The target was a fibronectin type-III domain-containing protein from Geobacteraceae, possibly a single domain of it.

Target sequence: MKPQASVIAFEFGHTPHETVQIARTVKVMLLSHDHPNLTGPWPSWLTSPEVLGDDADKLDAVSERAVNHDTTLVQQRDELHMAVKKRLVRIAQFVELAVDGDRNALTRAGFKVRPLHVKKTYTGPPPAPELSVTHGKVSGTFAAKITRYMGAKSYRVQITDQDPSMNPTWIDVDDFPLASKILIPGREPGKLYWIRASILSSAGRGPWCLPVCIRSL

Starting minibinder sequence: SSDEEVELNAENFKKFLLDNYGDFVKEKMKELGFGDIEEDEDAKEDFEELIEKILDEYEDEDGDSPEFTLSQMDDLAIMFLVSMEDIKEELQAQ

The two are predicted to dock like this:
């Protein structure tokens, strides 16, 4: 037995028919679910079990009409199939959070749980990143690029207009989810800046890289 | 075949996405402001980073890359499309 933190592997069906059956099962199981966080009103942003059932019925109907490979009907079916699967994903995410990952409660909502995954163990905080900074397309904007780190949750970026050797005050720009979507706007043209970054992972935040010096345009 | 298994790694999942969801992925990347994955090198890098983020969640019981059926790859592809929307929301909050 290897009990570990598990990754939830959900099954939403490969064919429209399979997805319809899963969605209908999830509807029935959620409407009869007894978990206290699932018996109250759904969040207004989330598809209710009743609406999920209605969407499944629409998909079933379109799939029956998409015979003989009519291109328009096949496209309609595929788009609706995608939409129903996306609704199932959002419901699964909500239910997983609402039951705090309780695998029994997830199964009783009609979802399959695949408990075979052992998350990769990180031995310590990530290293200092490699950072490069260039000018953005707009005056006073920098574009930063960090070498991707597998397991990074975010990249924190700081900036200062004070010489790093003089014990500067670092200003947080933001925490960025992607290593290459980092824009730093609103800098004074002609002024000299220093920029640094660090990586956050599940094992903690790593050290700052050496600051990169760049003059705003 | 839906019962055929492949190793779940970045290369295989990227190929699956492009082969089976290519139009959806390409349109969604443009819609969310990441760019054109066929012509923009930064968009390609973002696409690959998005793939890596979702795959970081999946290892088998022995810590190796698991083998997924095509149906399981379909499920992961849908979760990938949803994750792109979540990351775009996070970027827009900045």
């Amino acid at each position: 037995m290897k009990p570990q933190a598990s990754v939830i592997a959900f099954e939403f069906g490969h064919t429209p028919h399979e997805t319809v059956q899963i969605a209908r099962t999830v509807k029935v199981m959620l409407l009869s679910h007894d978990h206290p966080n699932l018996t109250g009103p759904w969040p207004s942003w989330l598809t209710s079990p009743e609406v999920l059932g209605d969407d499944a019925d629409k998909l079933d109907a379109v799939s029956e009409r998409a015979v003989n490979h009519d291109t328009t009907l096949v496209q309609q079916r595929d788009e609706l199939h995608m939409a129903v699967k996306k609704r199932l994903v959002r419901i699964a995410q909500f239910v997983e959070l609402a039951v705090d990952g309780d695998r029994n409660a997830l199964t009783r909502a009609g979802f399959k749980v695949r408990p075979l995954h052992v998350k990769k163990t990180y031995t310590g905080p990530p290293p200092a990143p490699e950072l490069s900074v260039t000018h953005g397309k707009v005056s006073g904007t920098f574009a930063a690029k960090i070498t991707r780190y597998m397991g990074a949750k975010s990249y924190r970026v700081q900036i200062t207009d004070q010489d790093p050797s003089m014990n500067p005050t670092w200003i947080d720009v933001d925490d960025f989810p992607l290593a290459s979507k980092i824009l730093i706007p609103g800098r004074e043209p002609g002024k000299l800046y220093w920029i640094r970054a660090s990586i956050l992972s599940s094992a903690g935040r790593g050290p700052w890289c050496l600051p990169v010096c760049i003059r705003s345009l | 075949s839906s019962d055929e298994e492949v190793e779940l790694n970045a290369e295989n999942f990227k190929k699956f996405l492009l082969d089976n969801y290519g139009d959806f992925v390409k349109e969604k990347m443009k819609e969310l402001g990441f760019g054109d994955i066929e012509e923009d090198e930064d968009a390609k890098e973002d696409f690959e980073e998005l793939i890596e983020k979702i795959l970081d969640e999946y290892e088998d019981e022995d810590g190796d890359s698991p083998e997924f059926t095509l149906s399981q790859m379909d499920d992961l592809a849908i979760m990938f499309l949803v994750s792109m929307e979540d990351i775009k929301e996070e970027l827009q909050a900045q």

All structures and changes in binding described here were computed, and none was checked by experiment.

## Candidate 1: positions 49 and 59

Together, the binder replacements E49->R and E59->S were predicted to be severely damaging relative to the starting design, the first incumbent. In helix 2, E49 had rested against target R148, L178 and A179 and hydrogen-bonded to the A179 backbone, while loop residue E59 touched target K120. The candidate could not be placed reliably. Arginine beside R148 may have caused repulsion, but the pairing left blame unassigned.

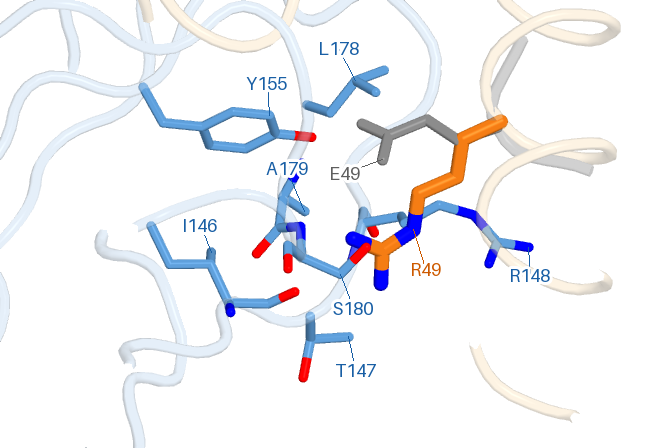
E49->R overlaid on the earlier pose near target R148, L178 and A179, with the old side chain gray, the new one orange and target residues blue. Dashes in these pictures mark polar contacts in a single prediction; the text follows the consensus of the predictions, so the two can differ.

## Candidate 2: position 70

L70->Y, in helix 3, gave a far poorer predicted binder. The leucine had no consistent target contact, and the tyrosine version had no dependable binding mode, so contacts did not explain the loss.

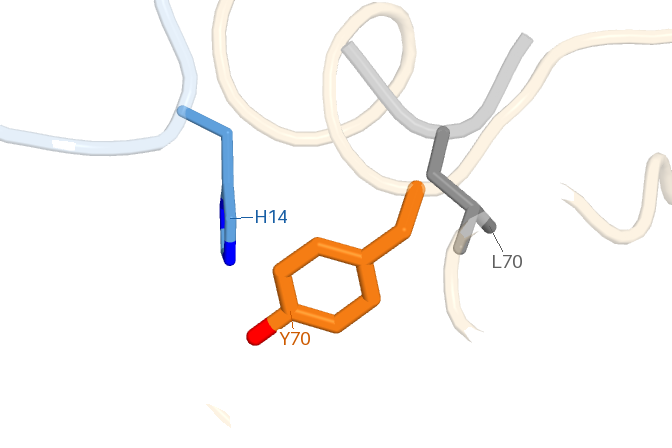
L70->Y near target H14.

## Candidate 3: position 58

Y58->F, in helix 2, was predicted to be advantageous and became the incumbent. Tyrosine had only grazed target H117, whereas phenylalanine lay against target I8. Removing the hydroxyl plausibly suited the ring to this greasy neighbor. Binder D74 also traded a hydrogen bond to target H14 for a salt bridge with K85.

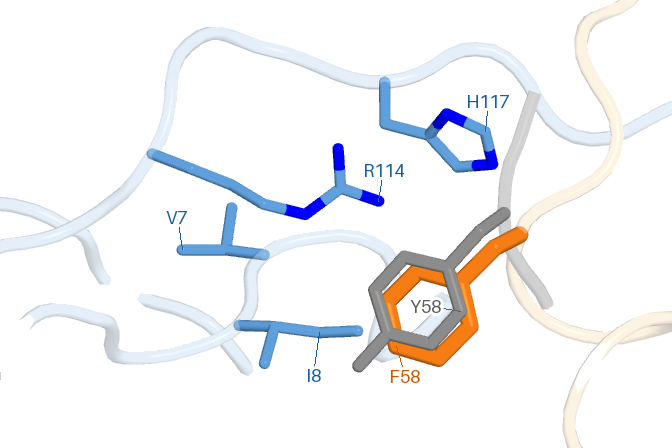
Y58->F with target V7, I8, R114 and H117.

## Candidate 4: position 57

E57->D made a poorer predicted binder and was dropped. This helix 2 glutamate had formed a salt bridge with target K119 in the starting design; the shorter aspartate sat against target A5 instead. Contacts elsewhere were both gained and lost, leaving the cause uncertain.

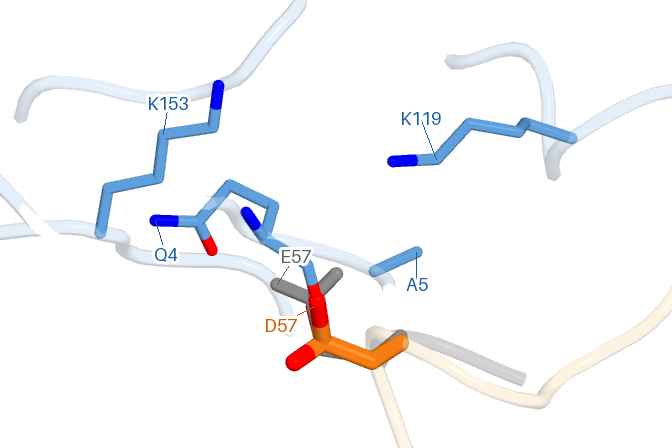
E57->D with target Q4, A5, K119 and K153.

## Candidate 5: positions 45 and 46

The helix 2 pair E45->T and D46->P was predicted to be highly damaging. E45 had only brushed the target, but D46 had hydrogen-bonded to target S180 and paired with the charge of K181. No credible complex emerged. Proline cannot make those side-chain bonds and can disrupt a helix, though its effect was not isolated.

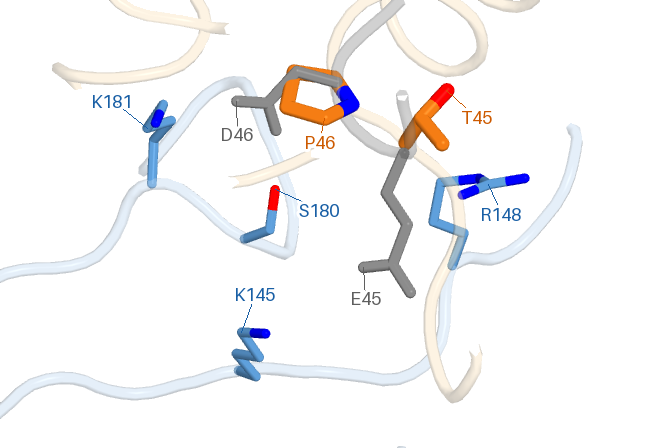
D46->P and E45->T overlaid on the earlier pose near target K145, S180 and K181.

## Candidate 6: position 59

With E59->D, the design was a poorer predicted binder. Both versions of this loop residue made a backbone-to-backbone hydrogen bond with target K120, and aspartate added packing against it. The contacts offered no explanation for the decline.

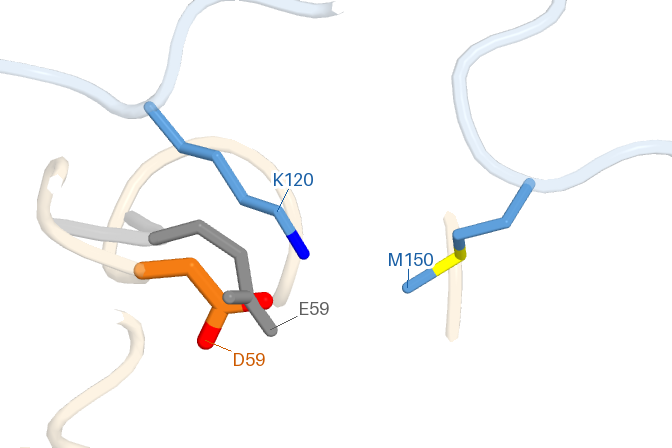
E59->D with target K120 and M150.

## Candidate 7: positions 61 and 82

Combining E61->D and V82->T was predicted to be very damaging. Loop residue E61 had bonded through its backbone to target V118, and V82 in helix 3 had nestled against target K86, V89 and R90. The candidate's placement was uncertain. Threonine resembles valine in shape but puts a hydroxyl into that packing, a possible cost that could not be separated from E61->D.

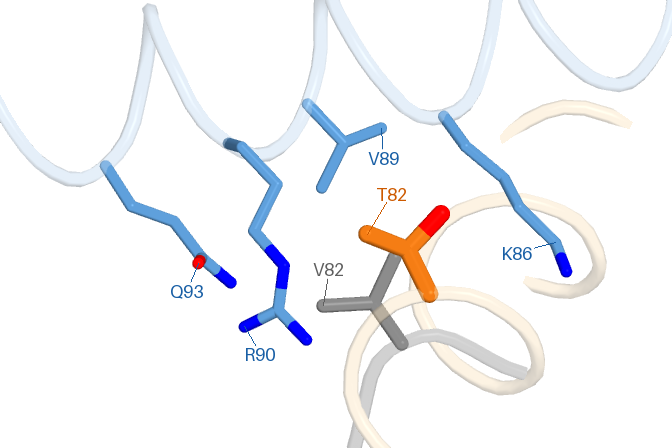
V82->T overlaid on the earlier pose among target K86, V89, R90 and Q93.

## Candidate 8: positions 45 and 49

E45->D with E49->R produced a much poorer predicted binder, without a trustworthy bound arrangement. E45 had been marginal to the interface, while E49 had been well engaged with target R148, L178 and A179. Suspicion fell on the charge reversal shared with candidate 1, although it again had a companion.

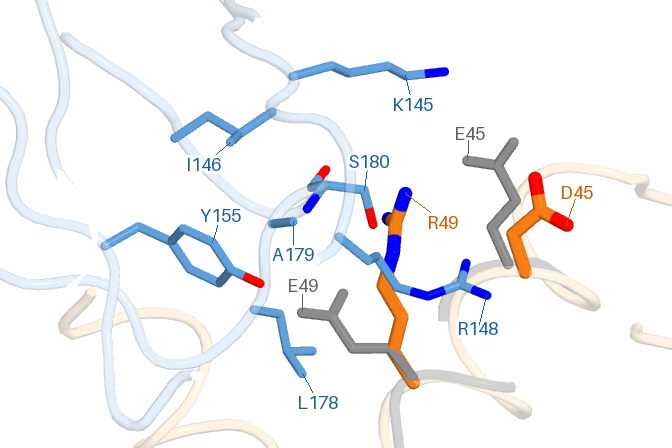
E49->R and E45->D overlaid on the earlier pose near target K145, R148, L178 and A179.

## Candidate 9: position 46

D46->E was predicted to be severely damaging. Aspartate had engaged target S180 and K181, and with glutamate no reliable complex was found. Because the charge was unchanged, the extra methylene probably spoiled the local fit.

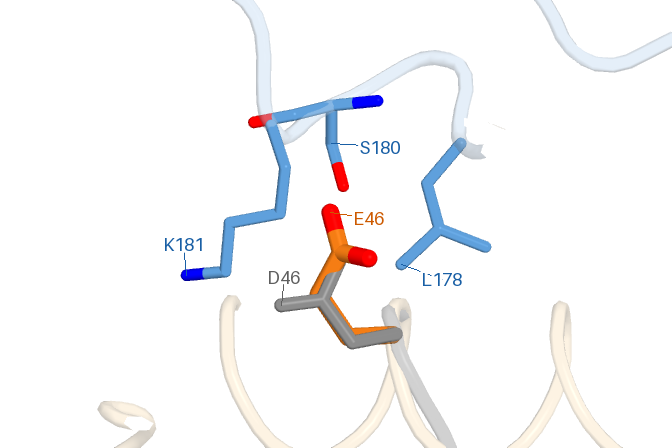
D46->E overlaid on the earlier pose beside target L178, S180 and K181.

## Candidate 10: position 24

A better predicted binder came from F24->Y in helix 1, and it took over as the incumbent. The ring stayed against target M82 and gained a hydrogen bond to target K86. Binder K28 also no longer lay close to the like charge of K86. The hydroxyl likely helped because it had a polar partner within reach.

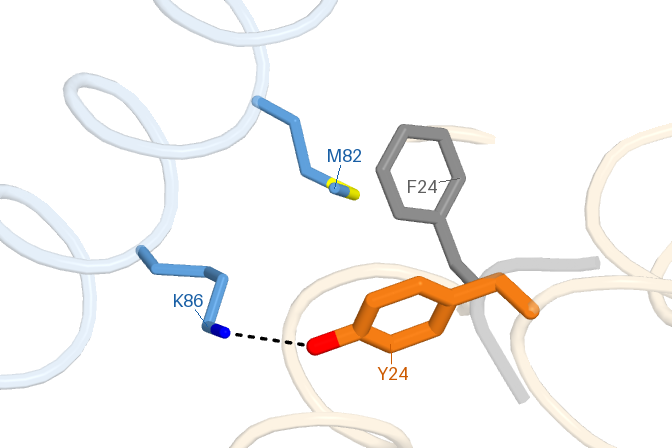
F24->Y with target M82 and K86.

## Candidate 11: position 85

E85->D, in helix 3, was predicted to be strongly damaging. Glutamate had formed salt bridges with target K86 and R90, whereas aspartate scarcely reached R90. The shorter side chain apparently could not span the gap. Binder D75 also lost contacts with target E11 and F12.

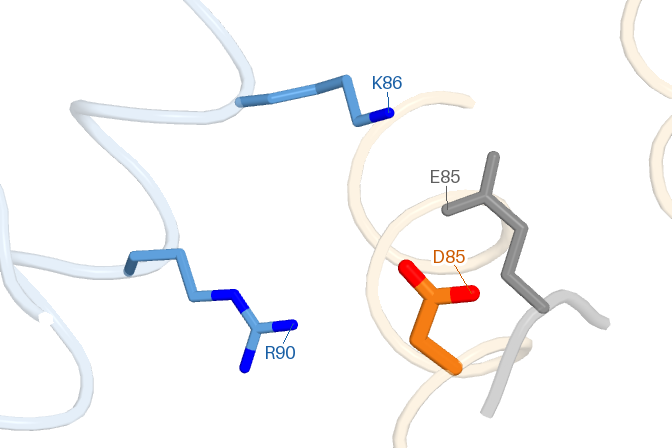
E85->D with target K86 and R90.

## Candidate 12: position 57

Tried on the newer incumbent, E57->D was predicted to be tolerated, with essentially no change, and was not kept. Here glutamate only skimmed the target, while aspartate formed a salt bridge with target K119. Gaining that bridge brought no net benefit, and the contrast with candidate 4 suggested that the replacement's effect depended on its background.

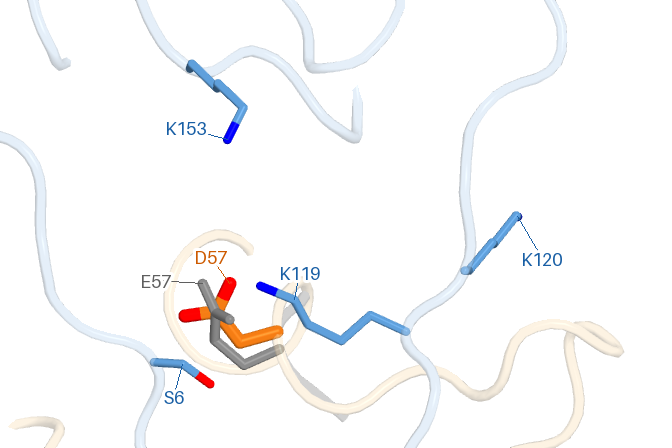
E57->D with target S6, K119, K120 and K153.

## Candidate 13: positions 49 and 61

E49->F plus E61->M yielded a far poorer predicted binder. Phenylalanine lay against target R148, Y149 and M150, giving up glutamate's hydrogen bonds to target Y155 and the A179 backbone. Methionine kept the contact with target V118 and added a backbone bond. Binder D46 and E52 lost their salt bridges to target K181 and R148, respectively. Losing the acid at 49 seemed the likelier cause, though this was not isolated.

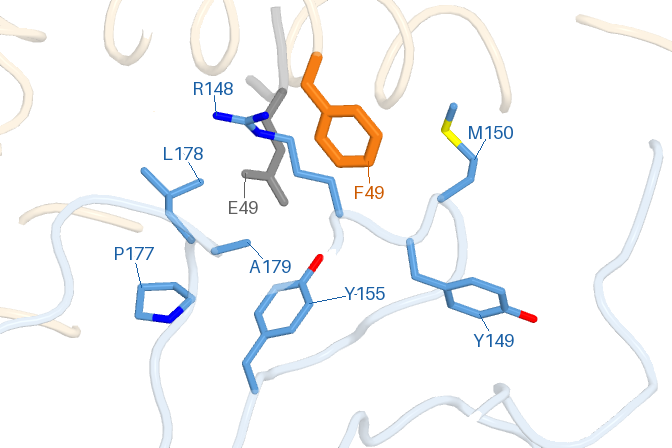
E49->F with target R148, Y149, M150, Y155 and A179.

## Candidate 14: positions 53 and 75

K53->P and D75->A were jointly predicted to be advantageous, and both entered the incumbent. In helix 2, lysine had hydrogen-bonded to the backbone of target A152, K153 and P177; proline instead leaned on target K2. In helix 3, alanine preserved aspartate's packing with target F10 and F12 but lost its bonds to the target backbone. Elsewhere, binder F16, Y21 and G33 gained contacts with target H14, K85 and K181, respectively, while binder D46 lost its salt bridge.

Alanine may have suited the aromatic surroundings, and proline may have reshaped helix 2, but neither could be credited alone.

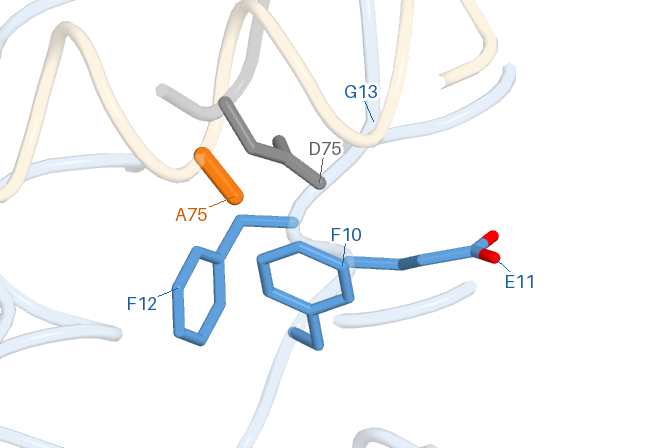
D75->A with target F10, E11, F12 and G13.

## Candidate 15: position 86

D86->F, in helix 3, was predicted to be very damaging. Aspartate had formed a salt bridge with target R90, and the candidate had no convincing placement. A bulky, neutral ring was presumably a poor substitute for the arginine's charge partner.

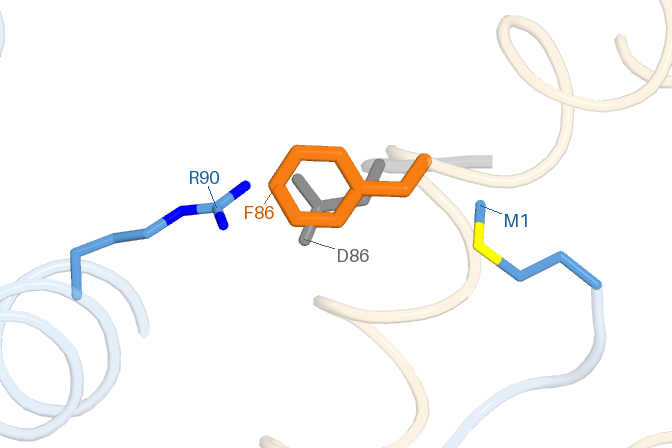
D86->F overlaid on the earlier pose near target M1 and R90.

## Candidate 16: position 90

E90->R was predicted to be tolerated but gave no gain, so the incumbent stayed. Glutamate in helix 3 had rested on target M1, which arginine only grazed. With no salt bridge at stake, charge seemed to matter little here.

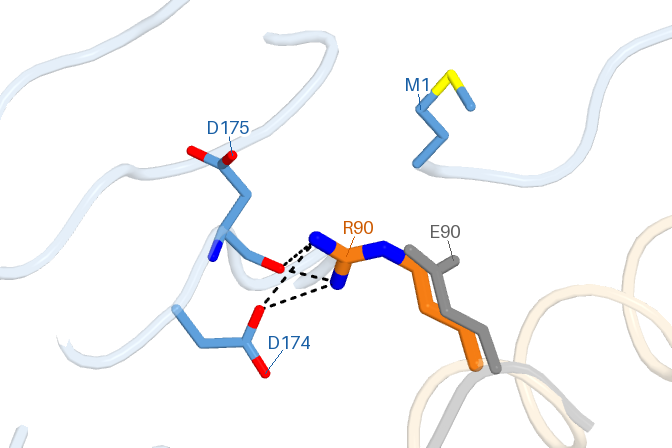
E90->R with target M1, D174 and D175, the old binder overlaid on the new pose.

## Candidate 17: position 49

On its own, E49->R made a much poorer predicted binder. In this incumbent, glutamate had a salt bridge to target K2 alongside its contacts with R148, L178 and A179. Arginine held no lasting contact, the binder shifted, and binder G33 and F34 lost their hold on target K181. The replacement was thus sufficient for a large predicted loss, plausibly because it brought positive charge into a basic site.

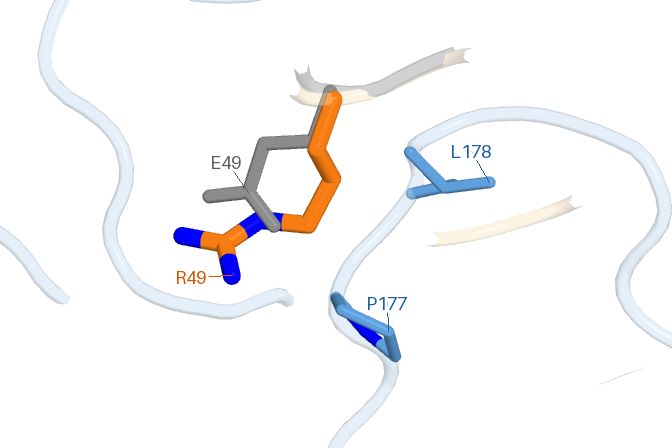
E49->R with target P177 and L178, the old binder overlaid on the new pose.

## The resulting design

The best design overall was candidate 14, carrying F24->Y, K53->P, Y58->F and D75->A. It was a far better predicted binder than the start, with a confidently modelled interface.

Final sequence: SSDEEVELNAENFKKFLLDNYGDYVKEKMKELGFGDIEEDEDAKEDFEELIEPILDEFEDEDGDSPEFTLSQMDALAIMFLVSMEDIKEELQAQ

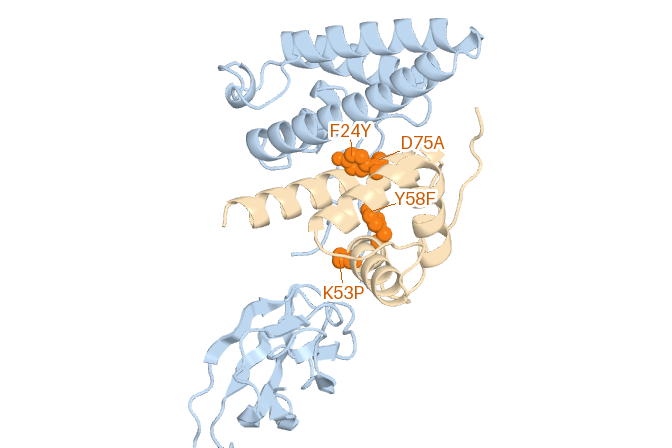
The final complex, with the target pale blue, the binder pale orange and side chains that differ from the start as orange spheres.

## What the target wanted

The predictions favored acids of the right length facing the target's basic patches. On binder helix 2, these were E49 near target K2 and R148, and D46 at target S180. On helix 3, they were E85 at target K86, and D86 at target R90.

Nonpolar packing complemented these charges. The predictions favored binder F58, which finally lay against target A5, F10 and R114, and a tyrosine at 24, where the ring met target M82 and the hydroxyl reached K86. Binder I78, M79 and V82 covered target V89, though their individual importance was not established. Binder P53 and A75 were supported only as a pair.

The predictions argued against arginine at binder position 49, tyrosine at 70 and phenylalanine at 86. They also disfavored treating aspartate and glutamate as interchangeable: that exchange was costly at 46, 59 and 85, and never helped at 57. Position 90 accepted a charge reversal, but without predicted benefit.